# Side-chain swaps in a nanobody against a nitroreductase

The starting design was a 116-residue nanobody (VHH), modelled against a helical surface and a nearby strand of a nitroreductase from the Terrabacteria group. Every structure and binding effect described here was computed, and none was measured.

Target sequence: MVFDALFRVFVRLQVAIFRATNGRALSSIRGMPILLLTTVGRKTGQRRTTALMYMRDGDDYVITASNSGGDRHPAWFHNLQASPLVEIEVPGKRLQASASVATPAERERLWPELVRQAPFFDGYRRSTSRSIPMVLLRPR

Starting nanobody: QVQLQESGGGLVQAGGSLRLSCVASGRTSSKRLDVWFRQAPGKERKFVAAIADRALFYAESVKGRFTISRDNAKNTVHLQMNSLKPEDTAVYYCHSDDLDSDPEYWGKGTQVTVSS

Structure prediction before any mutation:
């Protein structure tokens, strides 16, 4: 769809600006910090980078496969399930991380904290019938 | 391997104009994002303008004065800079990103100096 193509361009521009400014620009959106996630494309084998809001849980970075409330999981979620060794970039550093999908118990603990920091995520949950996954990125 | 080369920089009086060009060699993809960044001495790199397909983006500080365009036949991106100010003095870098993959490319930069 035309909207999907324009959204892809916007995401790539965000990545370019983040990298060009060493994370000083676009380091947060709507009160949430931003990381860049690089996964290996499930079909292509090529590296794909996107910008995501995150929160911290101890040493882990926690991201959410909300797809803005869409009914399908985002491509990066499928990619990291196939290849769990990923890269993350935050201001001033680039890290390798092991990705794991939050267990039901972990999600039950983490989702309220996400909504407390960013209430609009609860709106995403209500606009889709799918259970929105959370992903834990453990630095290696 | 894509290689980018900027040209068109130089010294110009305030109120003047310059046209920057960025020629890409080795390009095989028609789906791309092209971006101009600039970096003033001692400052961080800043976004200036971007073009992808039908989408154009401008930093607020240059909107109405700068125009980005692309000539796909010549693999060239242009930045027309009008009503130049001393604050526009910087090294200007072109950047290209293949929308279908992760590789991104940078030029080596061209100096623009605007005197009062």
């Amino acid at each position: 769809m035309v909207f999907d193509a324009l959204f892809r361009v916007f995401v790539r521009l965000q990545v370019a600006i983040f990298r060009a400014t060493n994370g000083r620009a676009l380091s947060s959106i709507r009160g949430m910090p931003i990381l860049l996630l690089t996964t290996v494309g499930r079909k292509t084998g090529q590296r794909r980078t996107t910008a995501l809001m995150y929160m911290r849980d101890g040493d882990d970075y926690v991201i959410t496969a909300s797809n803005s409330g869409g009914d399908r999981h985002p491509a990066w979620f499928h990619n990291l399930q196939a290849s769990p060794l990923v890269e993350i970039e935050v201001p001033g550093k680039r890290l390798q991380a092991s990705a794991s999908v939050a267990t039901p118990a972990e999600r039950e603990r983490l989702w309220p904290e996400l909504v407390r920091q960013a209430p609009f995520f609860d709106g995403y949950r209500r606009s889709t019938s799918r259970s929105i996954p959370m992903v834990l990125l453990r630095p290696r | 391997q894509v290689q980018l080369q900027e040209s068109g920089g130089g010294l110009v009086q305030a109120g003047g104009s310059l046209r920057l060009s960025c020629v890409a060699s080795g390009r095989t993809s028609s789906k791309r994002l092209d971006v101009w960044f600039r970096q003033a001495p001692g400052k961080e790199r800043k976004f200036v303008a971007a073009i992808a397909d039908r989408a154009l983006f401008y930093a607020e500080s240059v909107k109405g004065r700068f125009t980005i365009s692309r000539d796909n036949a010549k693999n060239t991106v242009h930045l027309q800079m009008n009503s130049l100010k001393p604050e526009d003095t910087a090294v200007y870098y072109c950047h290209s990103d293949d929308l279908d993959s992760d590789p991104e490319y940078w030029g080596k930069g061209t100096q623009v100096t605007v005197s009062s």

Residues are numbered sequentially along each chain, without an antibody numbering scheme.

The nanobody covered a hydrophobic stripe formed by target V9, L13, A16, I17 and A20. Its L33, V35, F47, A50 and F57 gathered around target L13, while framework residues F37, R45 and W106 met target A20. Arginines bordered the stripe, and acidic CDR3 residues paired with them: D97 with target R12, D100 with target R8, D102 with target R12, R19 and R47, and E104 with target R19.

Each candidate carried swaps made in the parent, meaning the best nanobody up to that point.

## S101T and D102E

The CDR3 swaps S101T and D102E improved predicted binding. Binder D102 had formed salt bridges with target R12, R19 and R47. The longer glutamate paired with target R8, R12 and R48 and hydrogen-bonded to the backbone of target T49. Position 101 stayed peripheral, while binder E104 gained a salt bridge to target R12. Glutamate's reach may have suited these arginines, though neither swap was tested alone. Both were carried forward.

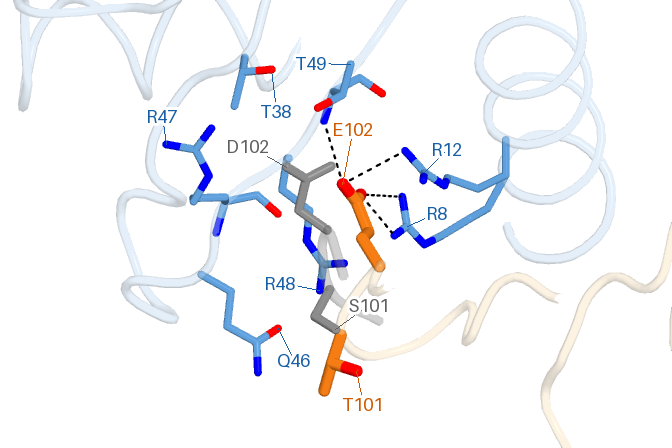
D102E and S101T near target R8, R12, R47, R48 and T49, with old side chains in gray, new ones in orange and target residues in blue. Here and below, any dashes link polar atoms that lie close in one sampled model; the discussion ignores those that don't recur across predictions.

## F57L and D100S

With F57L and D100S, predicted binding was greatly reduced. In the parent, F57 of CDR2 lay across target V9, F10 and L13, and D100 made a backbone hydrogen bond to target R48. The candidate could not be placed reliably, so a loss of aromatic coverage is only a possible explanation. The parent stayed.

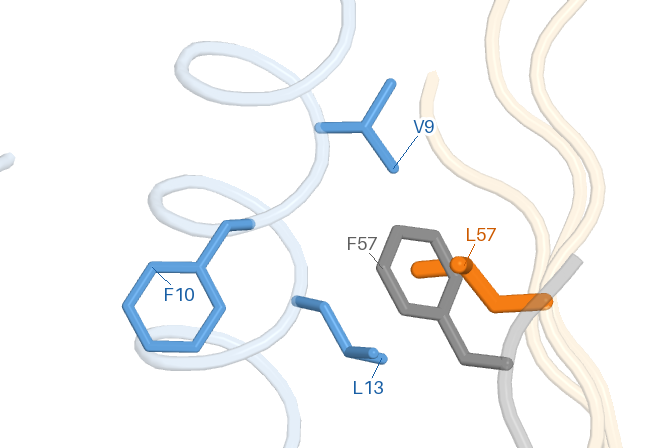
F57L beside target V9, F10 and L13.

## R54H and A55Q

Swapping in R54H and A55Q left predicted binding essentially unchanged. Neither arginine nor histidine at binder position 54 held a lasting contact. Glutamine at 55 rested against target L6, which alanine had only grazed, but the added contact brought no evident benefit. Neither swap was kept.

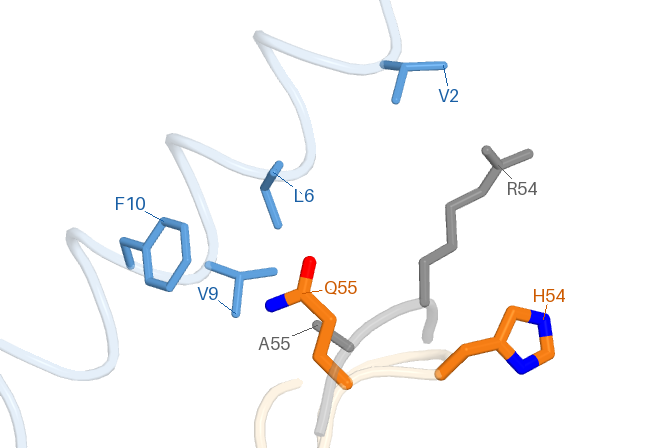
A55Q and R54H with target V2, L6, V9 and F10.

## L33V, R54K and T101K

The candidate with L33V, R54K and T101K underperformed badly in silico and had no dependable binding pose. The parent's L33, in CDR1, pressed against target R12 and L13, whereas its R54 and T101 had little or no contact. That makes the shorter side chain at 33 the natural suspect, although it was not isolated.

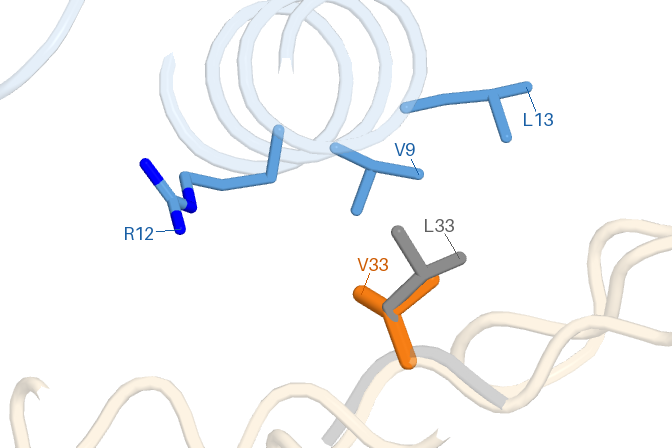
L33V overlaid on the parent's pose, with target V9, R12 and L13.

## L33G, A50E and E104Y

Together, L33G, A50E and E104Y had a strongly negative predicted effect. No trustworthy complex emerged, but the parent's contacts suggest several liabilities. Glycine removed the side chain that met target R12 and L13, glutamate put a charge where alanine had touched the nonpolar target L13, and tyrosine gave up the charge that paired with target R12 and R19.

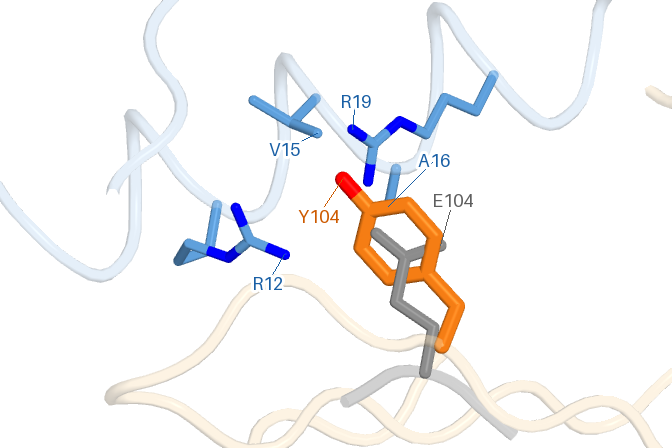
E104Y overlaid on the parent's pose, with target R12, V15, A16 and R19.

## L33V and A55L

Pairing L33V with A55L was predicted to diminish binding sharply, and the nanobody's position became uncertain. Its A55 had only skimmed target L6, leaving little contact to lose there. Valine is shorter than leucine and branches closer to the backbone, so it may have fitted less well against target R12 and L13.

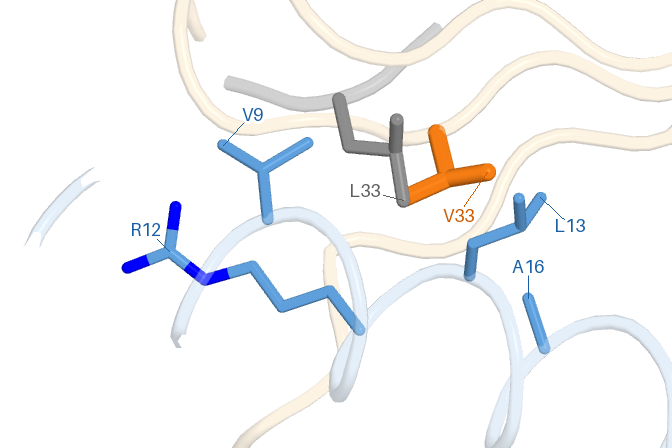
L33V with target V9, R12, L13 and A16.

## F57L and D97R

F57L combined with D97R underperformed the parent by a wide margin in silico. Binder D97 had formed a salt bridge with target R12, so arginine there would be expected to set like charges together. The candidate also lacked the ring that covered target V9, F10 and L13. With no credible pose, both explanations remain inferences.

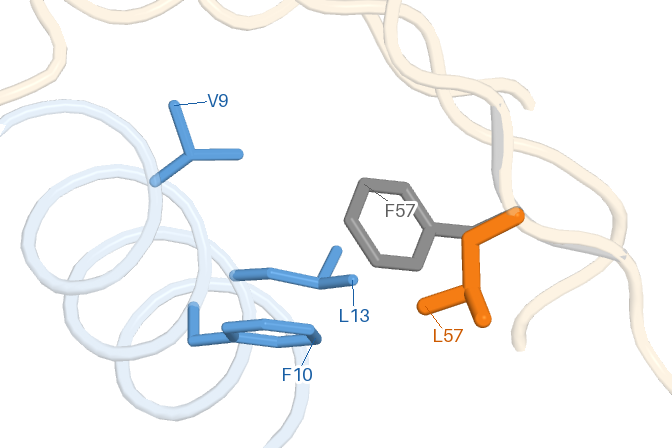
F57L superimposed on the parent's pose, with target V9, F10 and L13.

## L33V, V35L and E104F

Predicted binding was reduced by L33V, V35L and E104F. The nanobody shifted: V33 kept target R12 and L13 and added target A16, while position 35 moved from target L13 to A16. Binder F104 found no steady partner to replace the salt bridges with target R12 and R19, and framework F37 came away from target A16 and I17. New contacts, including a salt bridge from binder D53 to target R12, apparently did not compensate.

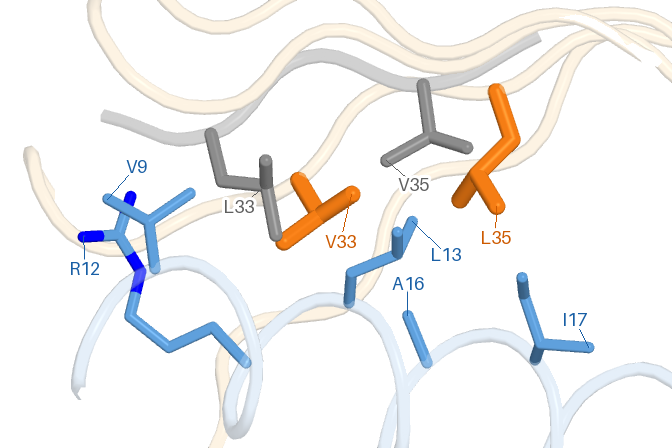
L33V and V35L with target V9, R12, L13, A16 and I17.

## A55L, D100Q and E104F

The predicted effect of A55L, D100Q and E104F was negative. Binder L55 reached target L6 and V9, and Q100 preserved the backbone hydrogen bond to target R48. Binder F104 lay against target R12 and R19 but could not pair with their charges as glutamate had, and binder E102 traded target R12 for R19. The disturbed charge network may have outweighed the added hydrophobic contact.

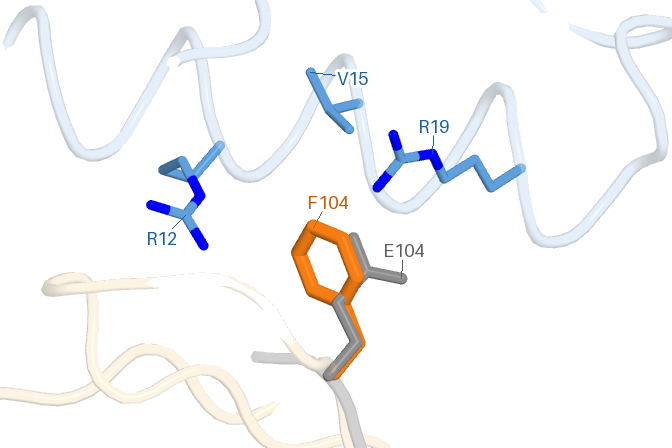
E104F beside target R12, V15 and R19.

## F57I, D97E and D100L

A candidate carrying F57I, D97E and D100L underperformed in silico. Binder E97 retained the salt bridge with target R12, and L100 the backbone hydrogen bond to target R48. Isoleucine at 57 still touched target F10 and L13 but missed target V9, and binder E104 lost its pairing with target R12. Either loss could have contributed.

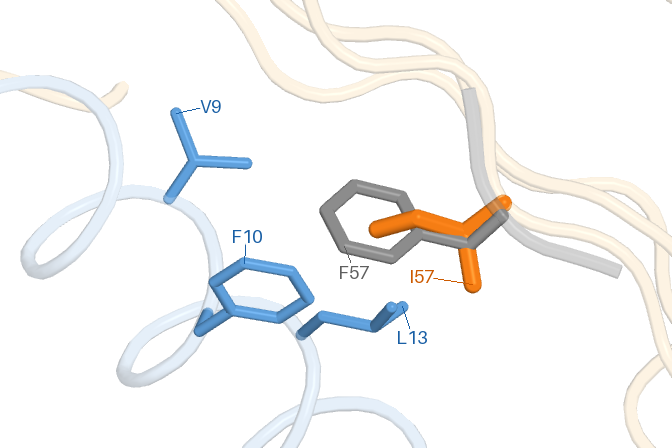
F57I against target V9, F10 and L13.

## L33T and L99I

L33T and L99I greatly reduced predicted binding, leaving no reliable pose. Both binder leucines had leaned on target R12, with L33 also touching target L13 and L99 making a backbone hydrogen bond to target R8. Threonine and isoleucine both branch next to the backbone, a shape that may fit poorly here.

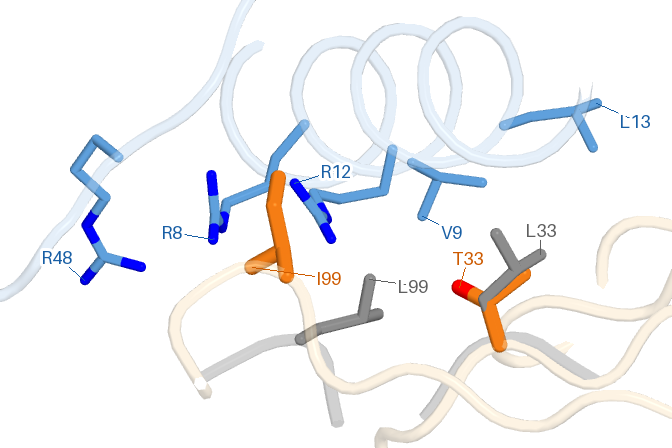
L99I and L33T laid onto the parent's pose, with target R8, V9, R12, L13 and R48.

## D97Y and E102L

For D97Y with E102L, the predicted effect was strongly negative. The parent's D97 had paired with target R12, and its E102 with target R8, R12 and R48. The candidate's placement was too uncertain to read, but removing both negative charges probably left these arginines short of partners.

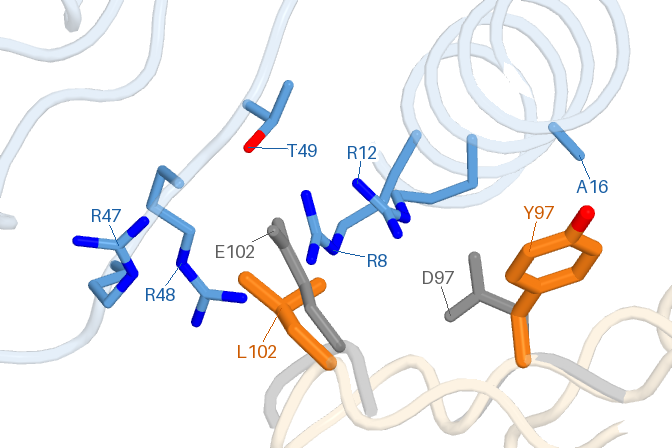
E102L and D97Y laid onto the parent's pose, near target R8, R12, R48 and T49.

## L33R and L99D

Introducing L33R and L99D was predicted to diminish binding severely. Charged groups replaced the leucines that had flanked target R12, and no convincing complex was found. Arginine at 33 would plausibly repel that residue and suit target L13 poorly, while aspartate at 99 offers little nonpolar surface.

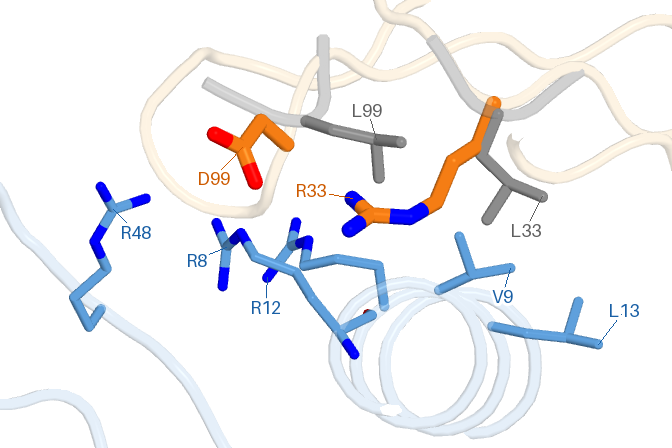
L33R and L99D overlaid on the parent's pose, with target R8, V9, R12, L13 and R48.

## D97E, D100E and P103R

With D97E, D100E and P103R, the candidate outperformed the parent in silico. Binder E97 kept the salt bridge to target R12, E100 kept the backbone hydrogen bond to target R48, and position 103 had no stable contact before or after. Some interactions even faded, including those of binder H95 with target A16 and binder E104 with target R12. The contacts do not explain the gain. This candidate became the parent.

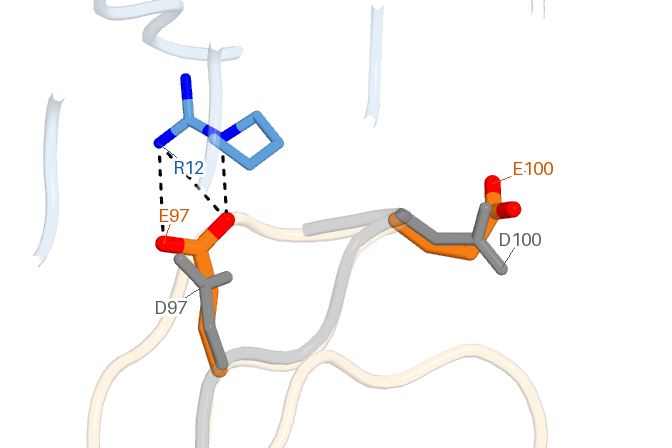
D100E and D97E with target R12.

## A55F and H95F

A55F and H95F were predicted to boost binding. Where binder A55 had only brushed target L6, phenylalanine spread over target A5, L6 and V9. Binder F95 settled onto target A16, which histidine had scarcely reached in the parent, and binder F57 added contact with target L6. Fuller coverage of the hydrophobic helix is a likely reason, though the credit cannot be divided. Both swaps were kept.

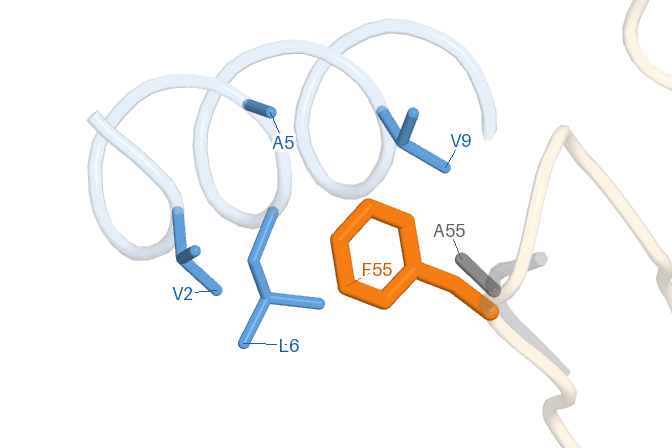
A55F with target V2, A5, L6 and V9.

## F55I and E102Y

After F55I and E102Y, predicted binding was sharply reduced. Isoleucine held target L6 and V9 but lost target A5. Tyrosine still rested on target R12 and R48, but without glutamate's salt bridges or its hydrogen bond to target T49. Binder E100 also lost its backbone bond to target R48. Bulk seems a poor substitute for charge at 102, although the smaller residue at 55 may share the blame.

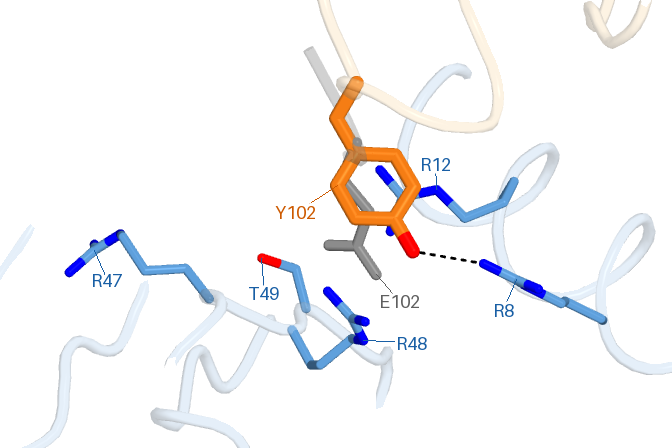
E102Y among target R8, R12, R47, R48 and T49.

## T101G and E102D

The combination of T101G and E102D underperformed heavily in silico. Glycine lost threonine's faint contact with target R48. Aspartate only grazed target R12 and R47, giving up the salt bridges and the hydrogen bond to target T49, and binder E100 let go of target R48. Aspartate had formed salt bridges in the starting design, so its shorter reach may have mattered in this altered loop, perhaps loosened by glycine. The parent was retained.

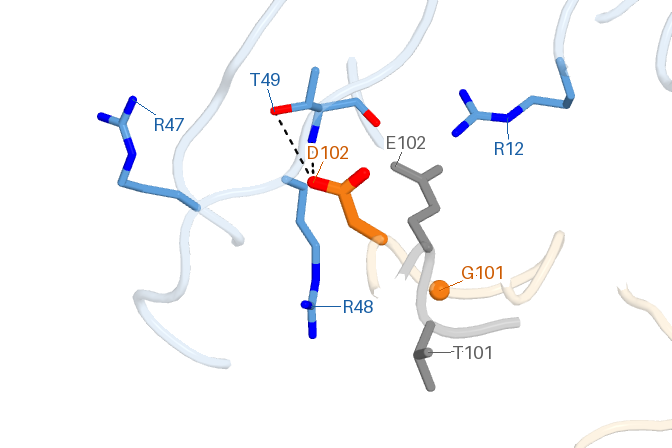
E102D and T101G with target R12, R47, R48 and T49.

## The final design and what this target wants

The best design was the candidate that added A55F and H95F to the previously kept D97E, D100E, S101T, D102E and P103R. It far outperformed the starting nanobody in silico, and its interface was predicted with confidence.

Final nanobody: QVQLQESGGGLVQAGGSLRLSCVASGRTSSKRLDVWFRQAPGKERKFVAAIADRFLFYAESVKGRFTISRDNAKNTVHLQMNSLKPEDTAVYYCFSEDLETEREYWGKGTQVTVSS

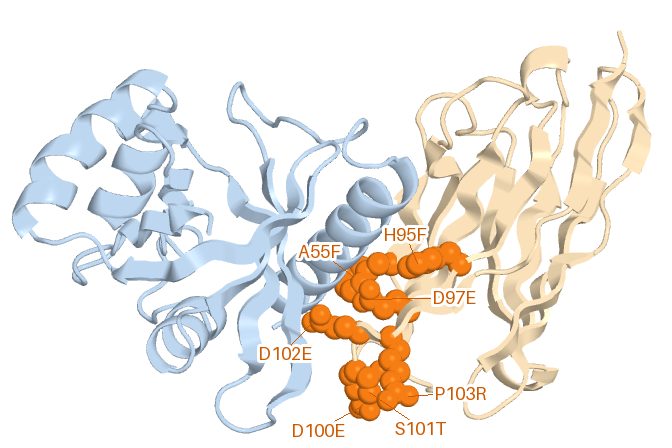
The final complex, with the target in pale blue, the nanobody in pale orange and side chains that differ from the start as orange spheres.

The predictions favor broad nonpolar coverage of the target helix. Binder F55 and F57 covered the region around target L6 and V9, binder L33, V35, F47 and A50 surrounded target L13, and binder F37, F95 and W106 continued over target A16 to A20. Phenylalanine is the favored choice at 55, 57 and 95, and leucine at 33. Every candidate that replaced L33 or F57 fared worse, although each carried other swaps too.

Along the edge of that stripe, the predictions favor acidic partners for the target's arginines: aspartate or glutamate at binder 97 for target R12, glutamate at 102 for target R12 and R48, and glutamate at 104 for target R19. Framework E44, never varied, paired with target R24, and binder L99 supplied nonpolar contact with target R12. Binder position 100 bonded through the backbone and kept that link with several different side chains.

The changes to avoid, by these predictions, are smaller side chains at 33 or 57, new charges against the hydrophobic stripe, and neutral or positive replacements for the acids at 97, 102 and 104.